Designing an antibody against a PrtN family protein

The target is a pyocin activator PrtN family protein from Methylobacter.

Target sequence: MTDHQINNNVKPSTVFALMYEFGSAHIPVTAVAKKYFGYDENTANRYARQSKFPFPVFRLGGQGTQWMVDAVEFAAYLDKVKEKAKKQFKEAKLEVGK

Starting antibody, with heavy (HC) and light (LC) variable domains each numbered sequentially: VH: EVQLQQSGPVLVKPGASVKISCKASGYTFTNREMHWVRQSNGKSLEWIGRINPSNGDTSYKHNFKDKASLTVDKSSSTAYMELHSLTSEDSAVYYCARFFADYWGQGTTLTVSS VL: QAVVTQESALTTSPGETVTLTCRSSTGADDELTFYNWVQEKPDHLFTGLIAGTSKRLPGVPARFSGSLIGDKAALTITGAQTEDEAIYFCALMTLNSEVFGGGTKLTVL

Predicted starting complex, target first:
């Protein structure tokens, strides 16, 4: 149940990969937005301000500072999306088999 | 090639403060955290803290929270550690190391002697 | 407070396979942890070998590998060479902190 914990939605390997890619445990939302959502900086900042991302975002300081996402929170989102995609793929293969 | 060049050895008296520099080259300075570590008695390593150069975010080991202050100067690609209220127990070799400890500075020897 | 334990010394011979281990006193922790391995050669020459438990860092010889064996992190040198004589530190990394082991002195005779 440890690395097999049912309620653990994040894999350590996903967290490590994100930290290795982005160089920190706190990742700029604009970097995430460009790579994973295709948003430019203006859209990313607007969506961060409007709480439109599917994960929590924050600023380390006052107005004008970067919007950030914690690597664990983004990893949990990515792992959740991957699990949903695996389920949909299996369901599609069963439909074709009919 | 990644290089981390630290400032030279320092000899000070108890109660002093010192500032150690770590100049980075060979990569984009703001893309990787900088970590600081000390080695006492030529053997044991002790993590001090980290700084994100892009935004100045820091974390410190609890026993260094009031001892060390980490800063960066983005324009010179240089990280700094200021050590406060020094005692002889702070005598050690101090290193900067890039996140995941892949590249290390050459070390800065600090001697605190009355 | 985590304590990271390593063998104090190991001896091997050129061509032999040697495994260094690293154990955390906390074992299972609800905080995510990762193991890094660092080599210290004479004159305080520190070089990273392994990050994130098993990721060999760029430029590190292929004979070095990282893994988990049971409840321990392991650094394996497959076909040790005389230049591998060094002190090897294991570091237990969390998201905001790091704890180093006492280091293992590896002698290659």
């Amino acid at each position: 149940m440890t690395d097999h914990q049912i309620n653990n939605n994040v894999k350590p390997s996903t967290v490590f990969a994100l930290m290795y890619e982005f160089g920190s445990a706190h990742i700029p939302v604009t970097a995430v937005a460009k790579k994973y959502f295709g948003y430019d900086e203006n859209t990313a900042n607007r969506y961060a301000r409007q709480s439109k991302f599917p994960f929590p975002v924050f600023r380390l300081g006052g107005q004008g500072t970067q919007w950030m996402v914690d690597a664990v929170e983004f990893a949990a989102y990515l792992d959740k999306v991957k699990e949903k995609a695996k389920k949909q793929f299996k369901e599609a293969k069963l439909e074709v088999g009919k | 090639e990644v290089q981390l060049q630290q400032s030279g050895p320092v000899l000070v008296k108890p109660g002093a403060s010192v500032k150690i520099s770590c100049k980075a080259s060979g990569y984009t300075f703001t893309n990787r955290e900088m970590h600081w570590v000390r080695q006492s008695n030529g053997k044991s390593l002790e993590w001090i803290g980290r700084i994100n150069p892009s935004n100045g975010d820091t974390s410190y080991k609890h026993n260094f929270k009031d001892k060390a202050s980490l800063t960066v100067d983005k324009s010179s690609s240089t990280a700094y550690m200021e050590l406060h209220s020094l005692t002889s127990e702070d005598s050690a070799v101090y290193y900067c190391a890039r996140f995941f400890a892949d590249y290390w500075g050459q070390g800065t020897t600090l001697t605190v002697s009355s | 407070q985590a304590v990271v334990t390593q063998e104090s010394a190991l001896t091997t011979s050129p061509g032999e396979t040697v495994t260094l281990t690293c154990r955390s006193s906390t074992g299972a922790d609800d905080e995510l942890t990762f193991y890094n391995w660092v080599q210290e050669k004479p004159d305080h020459l520190f070089t990273g070998l392994i990050a994130g438990t098993s990721k060999r860092l760029p430029g590190v010889p292929a004979r070095f590998s990282g893994s988990l064996i049971g409840d321990k992190a392991a650094l394996t040198i497959t076909g040790a060479q005389t230049e591998d004589e060094a002190i090897y530190f294991c570091a237990l990394m969390t998201l905001n902190s790091e704890v180093f082991g006492g280091g293992t002195k590896l002698t290659v005779l």

All structures and binding effects here are predicted by computation, not measured in a laboratory.

Is binding enhanced by the mutant with HC p.Asn55Glu, p.Phe99Asn and p.Phe100Leu? No, it is predicted to be greatly diminished, so the starting antibody remains the working design. The two CDR-H3 phenylalanines originally cover target Phe16, Met19, Tyr20, Gly23 and Ser24. The mutant has no reliable pose, perhaps because this largely nonpolar patch loses too much cover.

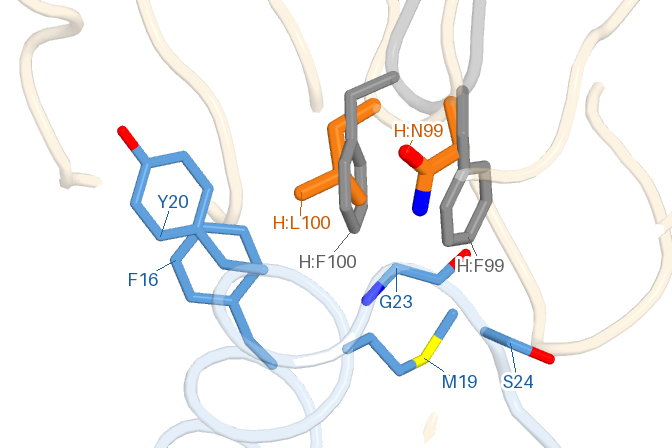
HC p.Phe99Asn and p.Phe100Leu by target Phe16, Met19 and Tyr20, with old side chains gray, new ones orange and target residues blue. Only one of the repeated predictions is pictured each time, with dashes for its possible hydrogen bonds; the text follows the consensus of the predictions, so the two can differ.

Hypothetically, would HC p.Asn55Ile with LC p.Asp30Gly make binding worse or better? Better, by prediction, and both changes enter the working design. In CDR-H2, Asn55 only grazes target Leu60, Gln66 and Met68, whereas isoleucine packs against Leu60 and Met68. Nonpolar chemistry plausibly suits those neighbors. LC position 30 has no steady contact either way, but may still contribute.

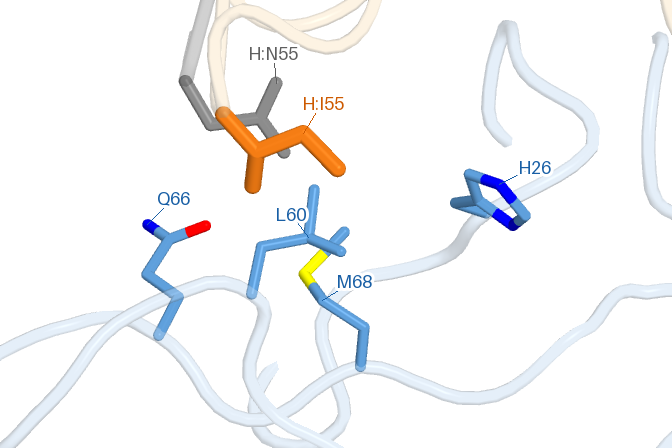
HC p.Asn55Ile among target Leu60, Gln66 and Met68.

Would HC p.Phe100Tyr with LC p.Gly52Pro and p.Leu57Asp hurt how this binder sticks? Yes, it's predicted to hurt badly, and no dependable pose emerges. All three original residues meet target Phe16 or Tyr20, LC Gly52 only faintly. A hydroxyl and a charge may be unwelcome beside those rings, and proline may strain CDR-L2.

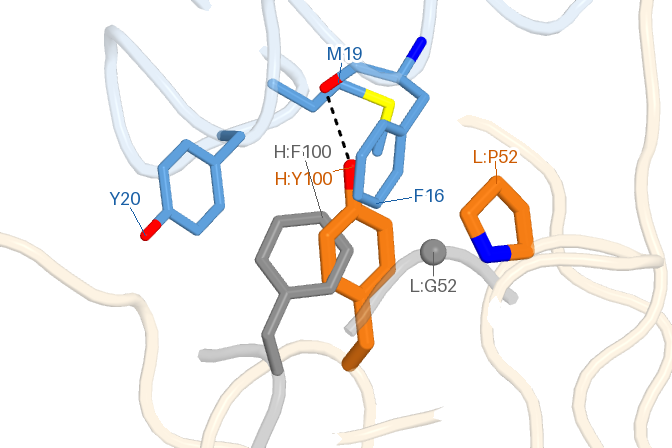
HC p.Phe100Tyr and LC p.Gly52Pro near target Phe16, Met19 and Tyr20.

Do LC p.Gly52Leu and p.Pro58Ala enhance binding? No, modelled binding falls sharply. Leucine packs on target Phe16, which glycine only brushed, while alanine gives up a faint touch on Tyr20. The pose shifts: LC Asn96 gains a hydrogen bond to target His26, but HC Arg32, Asn52 and Ile55 lose contacts. Added bulk may be displacing the antibody.

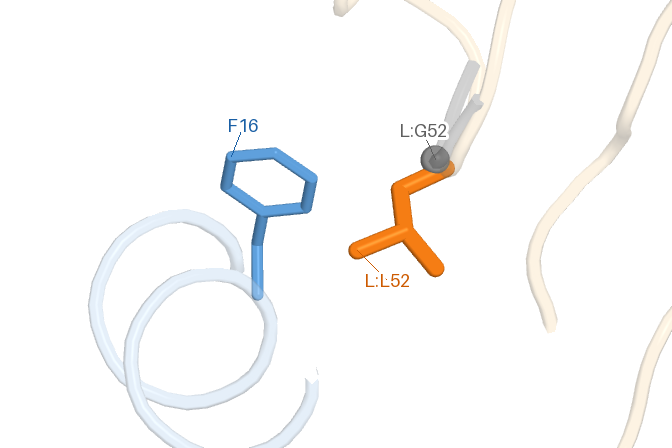
LC p.Gly52Leu beside target Phe16, with the old binder laid onto the new pose.

Would LC p.Leu32Val and p.Leu95Ile make binding worse or better? Neither, it is predicted, so the working design stands. Valine in CDR-L1 keeps target Pro12 and Val15 and adds Val72; isoleucine in CDR-L3 keeps Met19, Ala25 and Val72. HC Glu33 also gains a hydrogen bond to the target's Ala25 backbone. These nonpolar sites seem to accept similar aliphatic shapes.

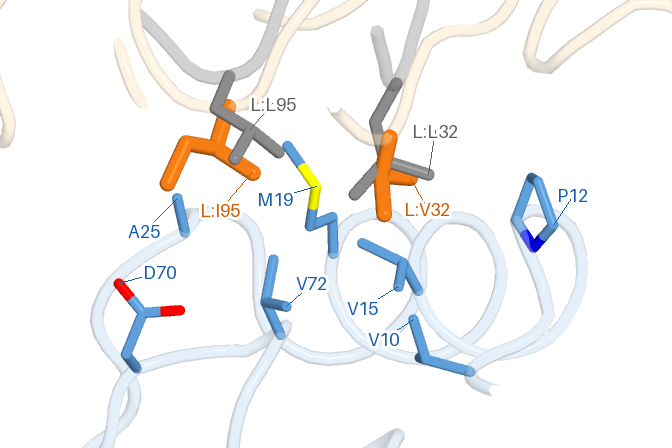
LC p.Leu32Val and p.Leu95Ile by target Pro12, Val15, Met19, Ala25 and Val72.

Would HC p.Ser54Gly and p.Ile55Phe with LC p.Thr33His hurt binding? No, likely no real effect, and none is kept. Phenylalanine retains target Leu60 and Met68 and also reaches Phe58. HC position 54 is marginal before and after, and LC position 33 has no steady contact. The wider nonpolar contact brings no evident net gain.

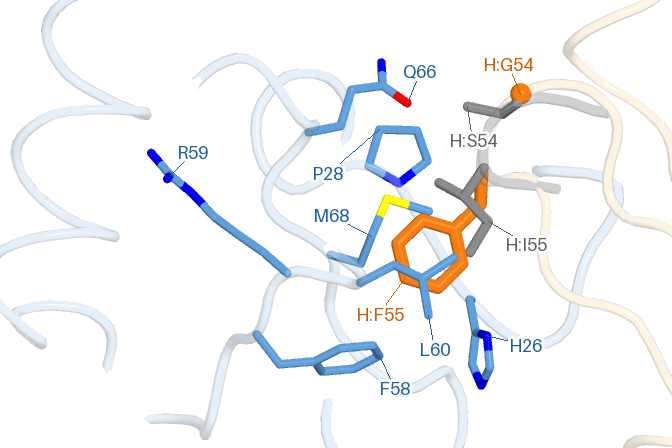
HC p.Ser54Gly and p.Ile55Phe near target Phe58, Leu60, Gln66 and Met68.

Is binding enhanced by HC p.Arg32Glu with LC p.Leu32His and p.Pro58Ile? No, it is computed to be much diminished. In CDR-H1, Arg32 hydrogen-bonds to the target's Glu21 backbone and rests on Gly23. Glutamate, which cannot donate that bond, only skims Gly23. Histidine trades target Pro12 for Val72, isoleucine loses the faint Tyr20 contact, and the pose moves.

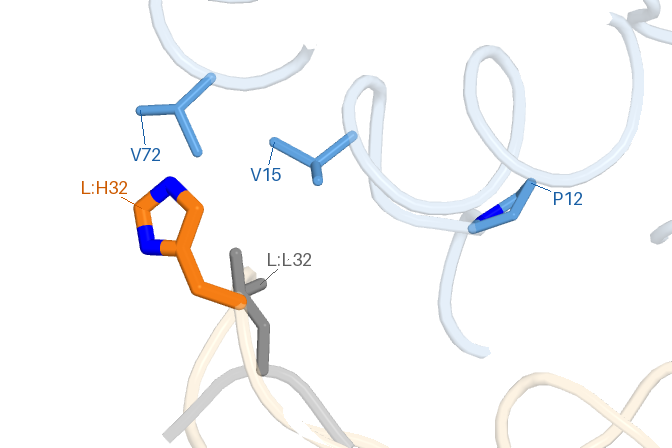
LC p.Leu32His with target Pro12, Val15 and Val72.

Would HC p.Arg32Leu and p.Glu33Asn leave binding worse or better? Far worse, the prediction says, with no trustworthy pose. Leucine cannot replace arginine's hydrogen bond. Glu33 normally pairs backbone to backbone with target Gly23 and hydrogen-bonds to Ser24. Altering both residues may loosen the polar grip on this target loop.

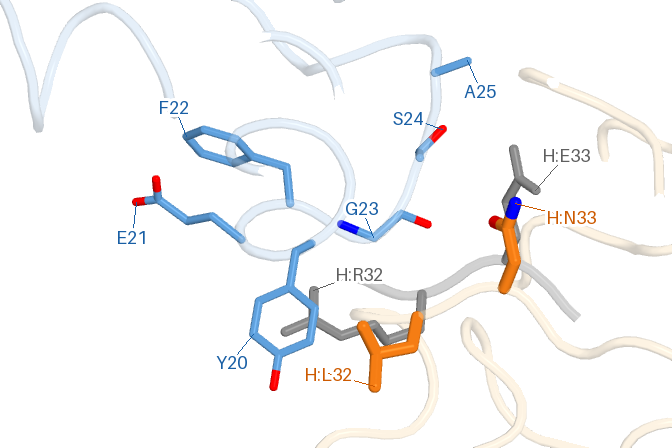
HC p.Arg32Leu and p.Glu33Asn along target Tyr20 to Ala25.

Would LC p.Phe34Tyr and p.Ala51Trp hurt how the binder sticks? Yes, severe harm is expected. Phe34 in CDR-L1 lies against helical target residues Pro12, Val15, Phe16 and Met19; tyrosine keeps only Pro12. Tryptophan at framework position 51 still meets target Phe16, but HC Phe100 loses that ring and LC Lys55 loses Tyr20. Crowding is a plausible cause.

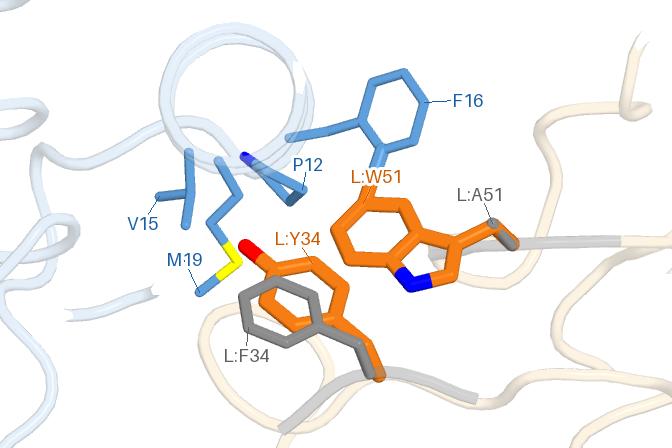
LC p.Phe34Tyr and p.Ala51Trp by target Pro12, Val15, Phe16 and Met19, with the old binder laid onto the new pose.

Is binding enhanced when LC p.Phe34Tyr comes with p.Ala51Gly and p.Leu57Ile? No, predicted binding is diminished. Tyrosine now keeps all four helix contacts and hydrogen-bonds to the target's Pro12 backbone, suggesting that tryptophan did the earlier crowding. However, glycine scarcely reaches target Phe16, and isoleucine loses leucine's packing on Tyr20. Those losses may outweigh the new bond.

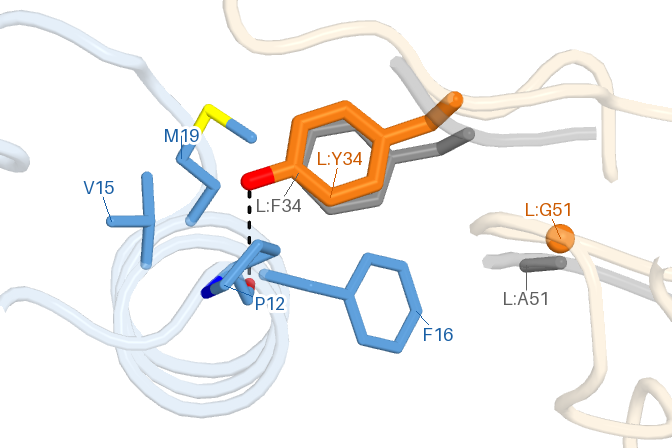
LC p.Phe34Tyr and p.Ala51Gly beside target Pro12, Val15, Phe16 and Met19.

Hypothetically, would HC p.Arg32Tyr with LC p.Phe34Asp and p.Ala51Arg make binding worse or better? Much worse, as modelled, and the pose is unresolved. Two residues that packed on the target's nonpolar helix face become charged, which probably makes them costly to bury. The arginine that bonded to the target's Glu21 backbone goes too.

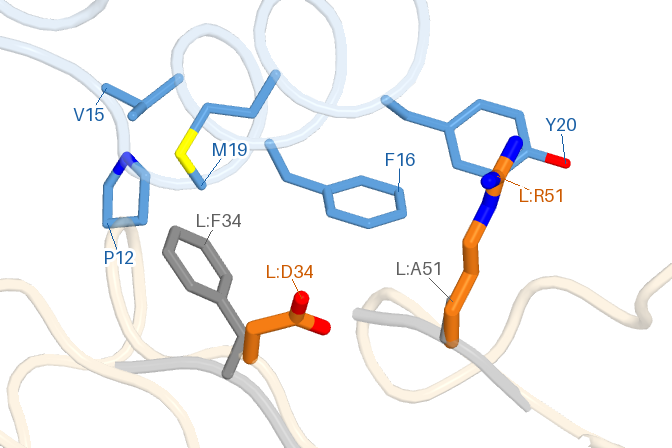
LC p.Phe34Asp and p.Ala51Arg near target Pro12, Val15, Phe16 and Met19, with the mutant laid onto the earlier pose.

Would HC p.Asn52Asp and p.Ile55Asn hurt binding? Yes, they're predicted to. Asn52 hydrogen-bonds to target Ser24, while aspartate only brushes Ser24 and His26, perhaps because it lacks the amide donor. Restoring asparagine at HC position 55 reduces the packing on target Leu60 and Met68 to a graze. Either loss could matter.

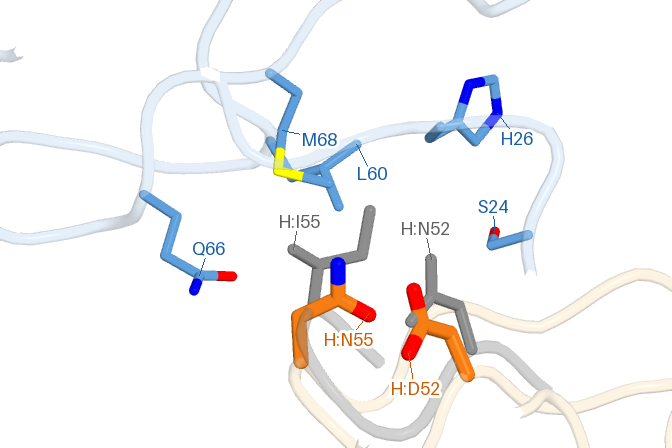
HC p.Asn52Asp and p.Ile55Asn with target Ser24, His26, Leu60 and Met68.

Do HC p.Glu33Arg and p.Asp57Asn with LC p.Leu32Met enhance binding? No, it is expected to weaken. Arginine keeps glutamate's bonds to target Gly23 and Ser24, and methionine keeps Pro12 and Val15. Only HC position 57 loosens, from packing on target Leu60 to grazing it and His26. The contacts explain little of this decline.

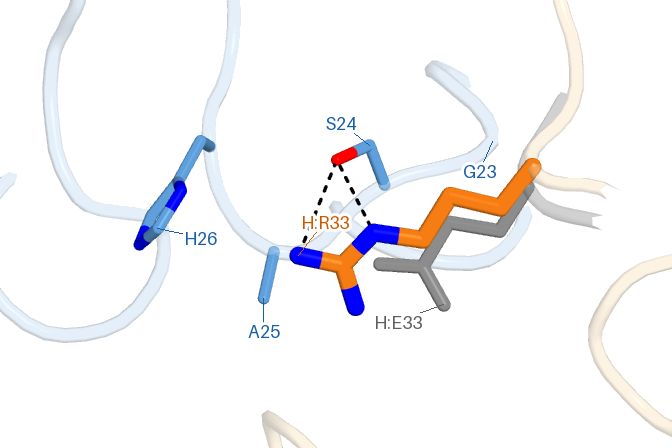
HC p.Glu33Arg beside target Gly23, Ser24, Ala25 and His26.

Would HC p.Asn31Thr and p.Ile55Phe with LC p.Phe34Asp make binding worse or better? Far worse, by prediction. Aspartate hydrogen-bonds to target Ser13 but abandons the ring's helix packing, while LC Leu32 loses target Pro12 and LC Leu95 loses Met19. Threonine stays as peripheral as asparagine. HC Phe55, now on target Pro28, Gln66 and Met68, was tolerated earlier, so aspartate is the likeliest cause.

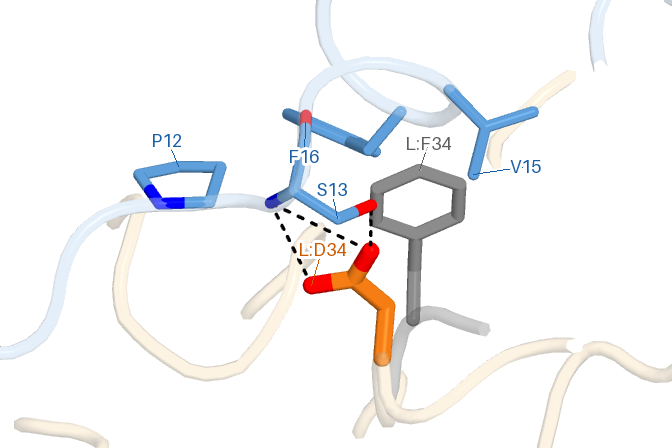
LC p.Phe34Asp near target Pro12, Ser13, Val15 and Phe16, with the old binder laid onto the new pose.

Would HC p.Glu33Val and p.Phe99Ile with LC p.Phe34Leu hurt binding? Yes, a loss is predicted. Valine keeps the backbone pairing with target Gly23 but not the hydrogen bond to Ser24. Isoleucine retains only target Gly23, leucine only Phe16, and LC Leu32 slips off Pro12. Nonpolar character alone seems insufficient without the right shape.

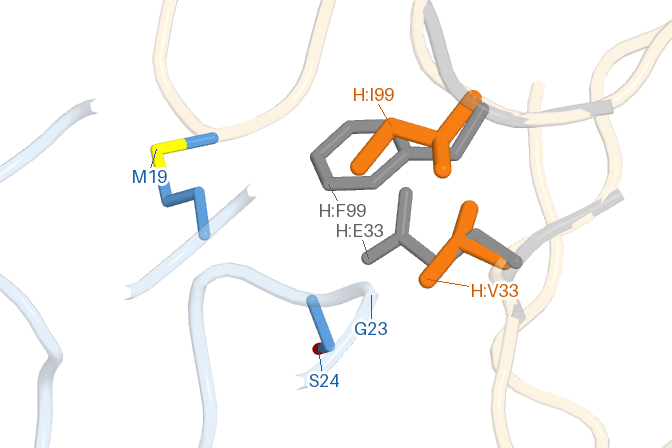
HC p.Glu33Val and p.Phe99Ile by target Met19, Gly23 and Ser24, with the old binder laid onto the new pose.

Is binding enhanced by HC p.Arg32Asn and p.Glu33Pro with LC p.Leu57Tyr? No, computed binding drops steeply, without a credible pose. Asparagine may be too short for arginine's bond to the target's Glu21 backbone, and proline, lacking a backbone NH, may disrupt the pairing with Gly23. How tyrosine replaces leucine against target Tyr20 is unknown.

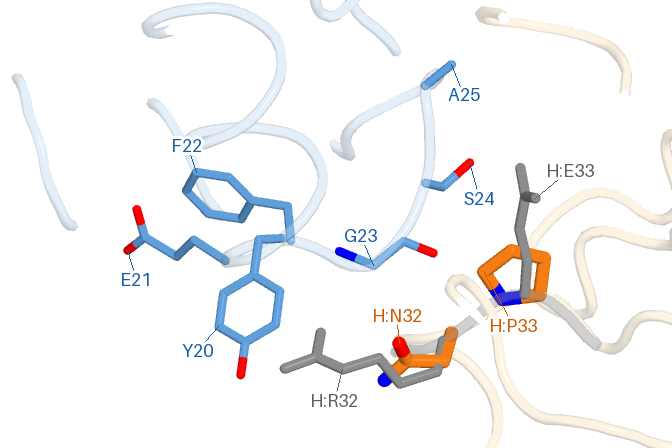
HC p.Arg32Asn and p.Glu33Pro along target Tyr20 to Ala25, with the mutant laid onto the earlier pose.

Hypothetically, would HC p.Ile55Ala and p.Phe99Leu with LC p.Met93Gln make binding worse or better? Better, it is predicted, and all three are kept. Leucine holds target Met19 and Gly23, unlike isoleucine earlier, but releases Ser24. Alanine only grazes target Leu60 and Met68, LC position 93 has no steady contact either way, and LC Phe34 loses target Met19. These thinner contacts do not explain the gain, and no single change can be credited.

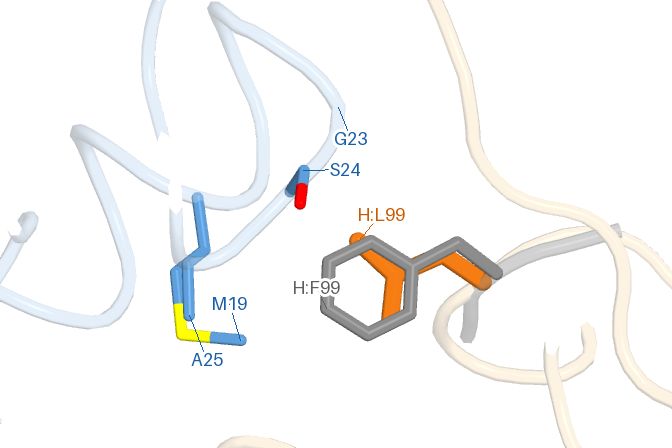
HC p.Phe99Leu with target Met19, Gly23, Ser24 and Ala25.

That mutant is the best design overall, carrying HC p.Asn55Ala and p.Phe99Leu and LC p.Asp30Gly and p.Met93Gln. It is predicted to bind better than the starting antibody, with moderate confidence in its interface.

Final sequence: VH: EVQLQQSGPVLVKPGASVKISCKASGYTFTNREMHWVRQSNGKSLEWIGRINPSAGDTSYKHNFKDKASLTVDKSSSTAYMELHSLTSEDSAVYYCARLFADYWGQGTTLTVSS VL: QAVVTQESALTTSPGETVTLTCRSSTGADGELTFYNWVQEKPDHLFTGLIAGTSKRLPGVPARFSGSLIGDKAALTITGAQTEDEAIYFCALQTLNSEVFGGGTKLTVL

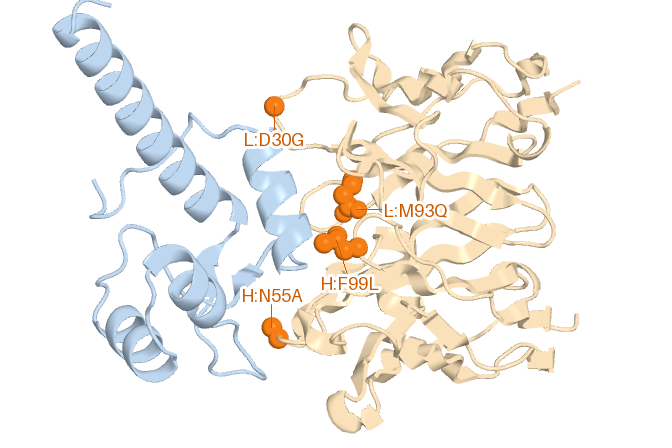
The final complex, with the target pale blue, the binder pale orange and side chains that differ from the start as orange spheres.

So what does this target want? The predictions favor fitted nonpolar cover for its helix face of Pro12, Val15, Phe16, Met19 and Tyr20. That means phenylalanine at HC 100 and LC 34, leucine or phenylalanine at HC 99, a small alanine at LC 51, leucine at LC 57, and aliphatic residues at LC 32 and 95, which also reach target Val72.

Around the target's Gly23 and Ser24 loop, they favor hydrogen bonding from HC Arg32, Glu33 and Asn52. Near target Leu60 and Met68, HC position 55 appears to prefer a nonpolar residue, though it need not be large.

They disfavor charge at LC 34, bulk at LC 51 or 52, and replacing HC Arg32 or Phe100. Because every mutant combines changes, these preferences remain inferences.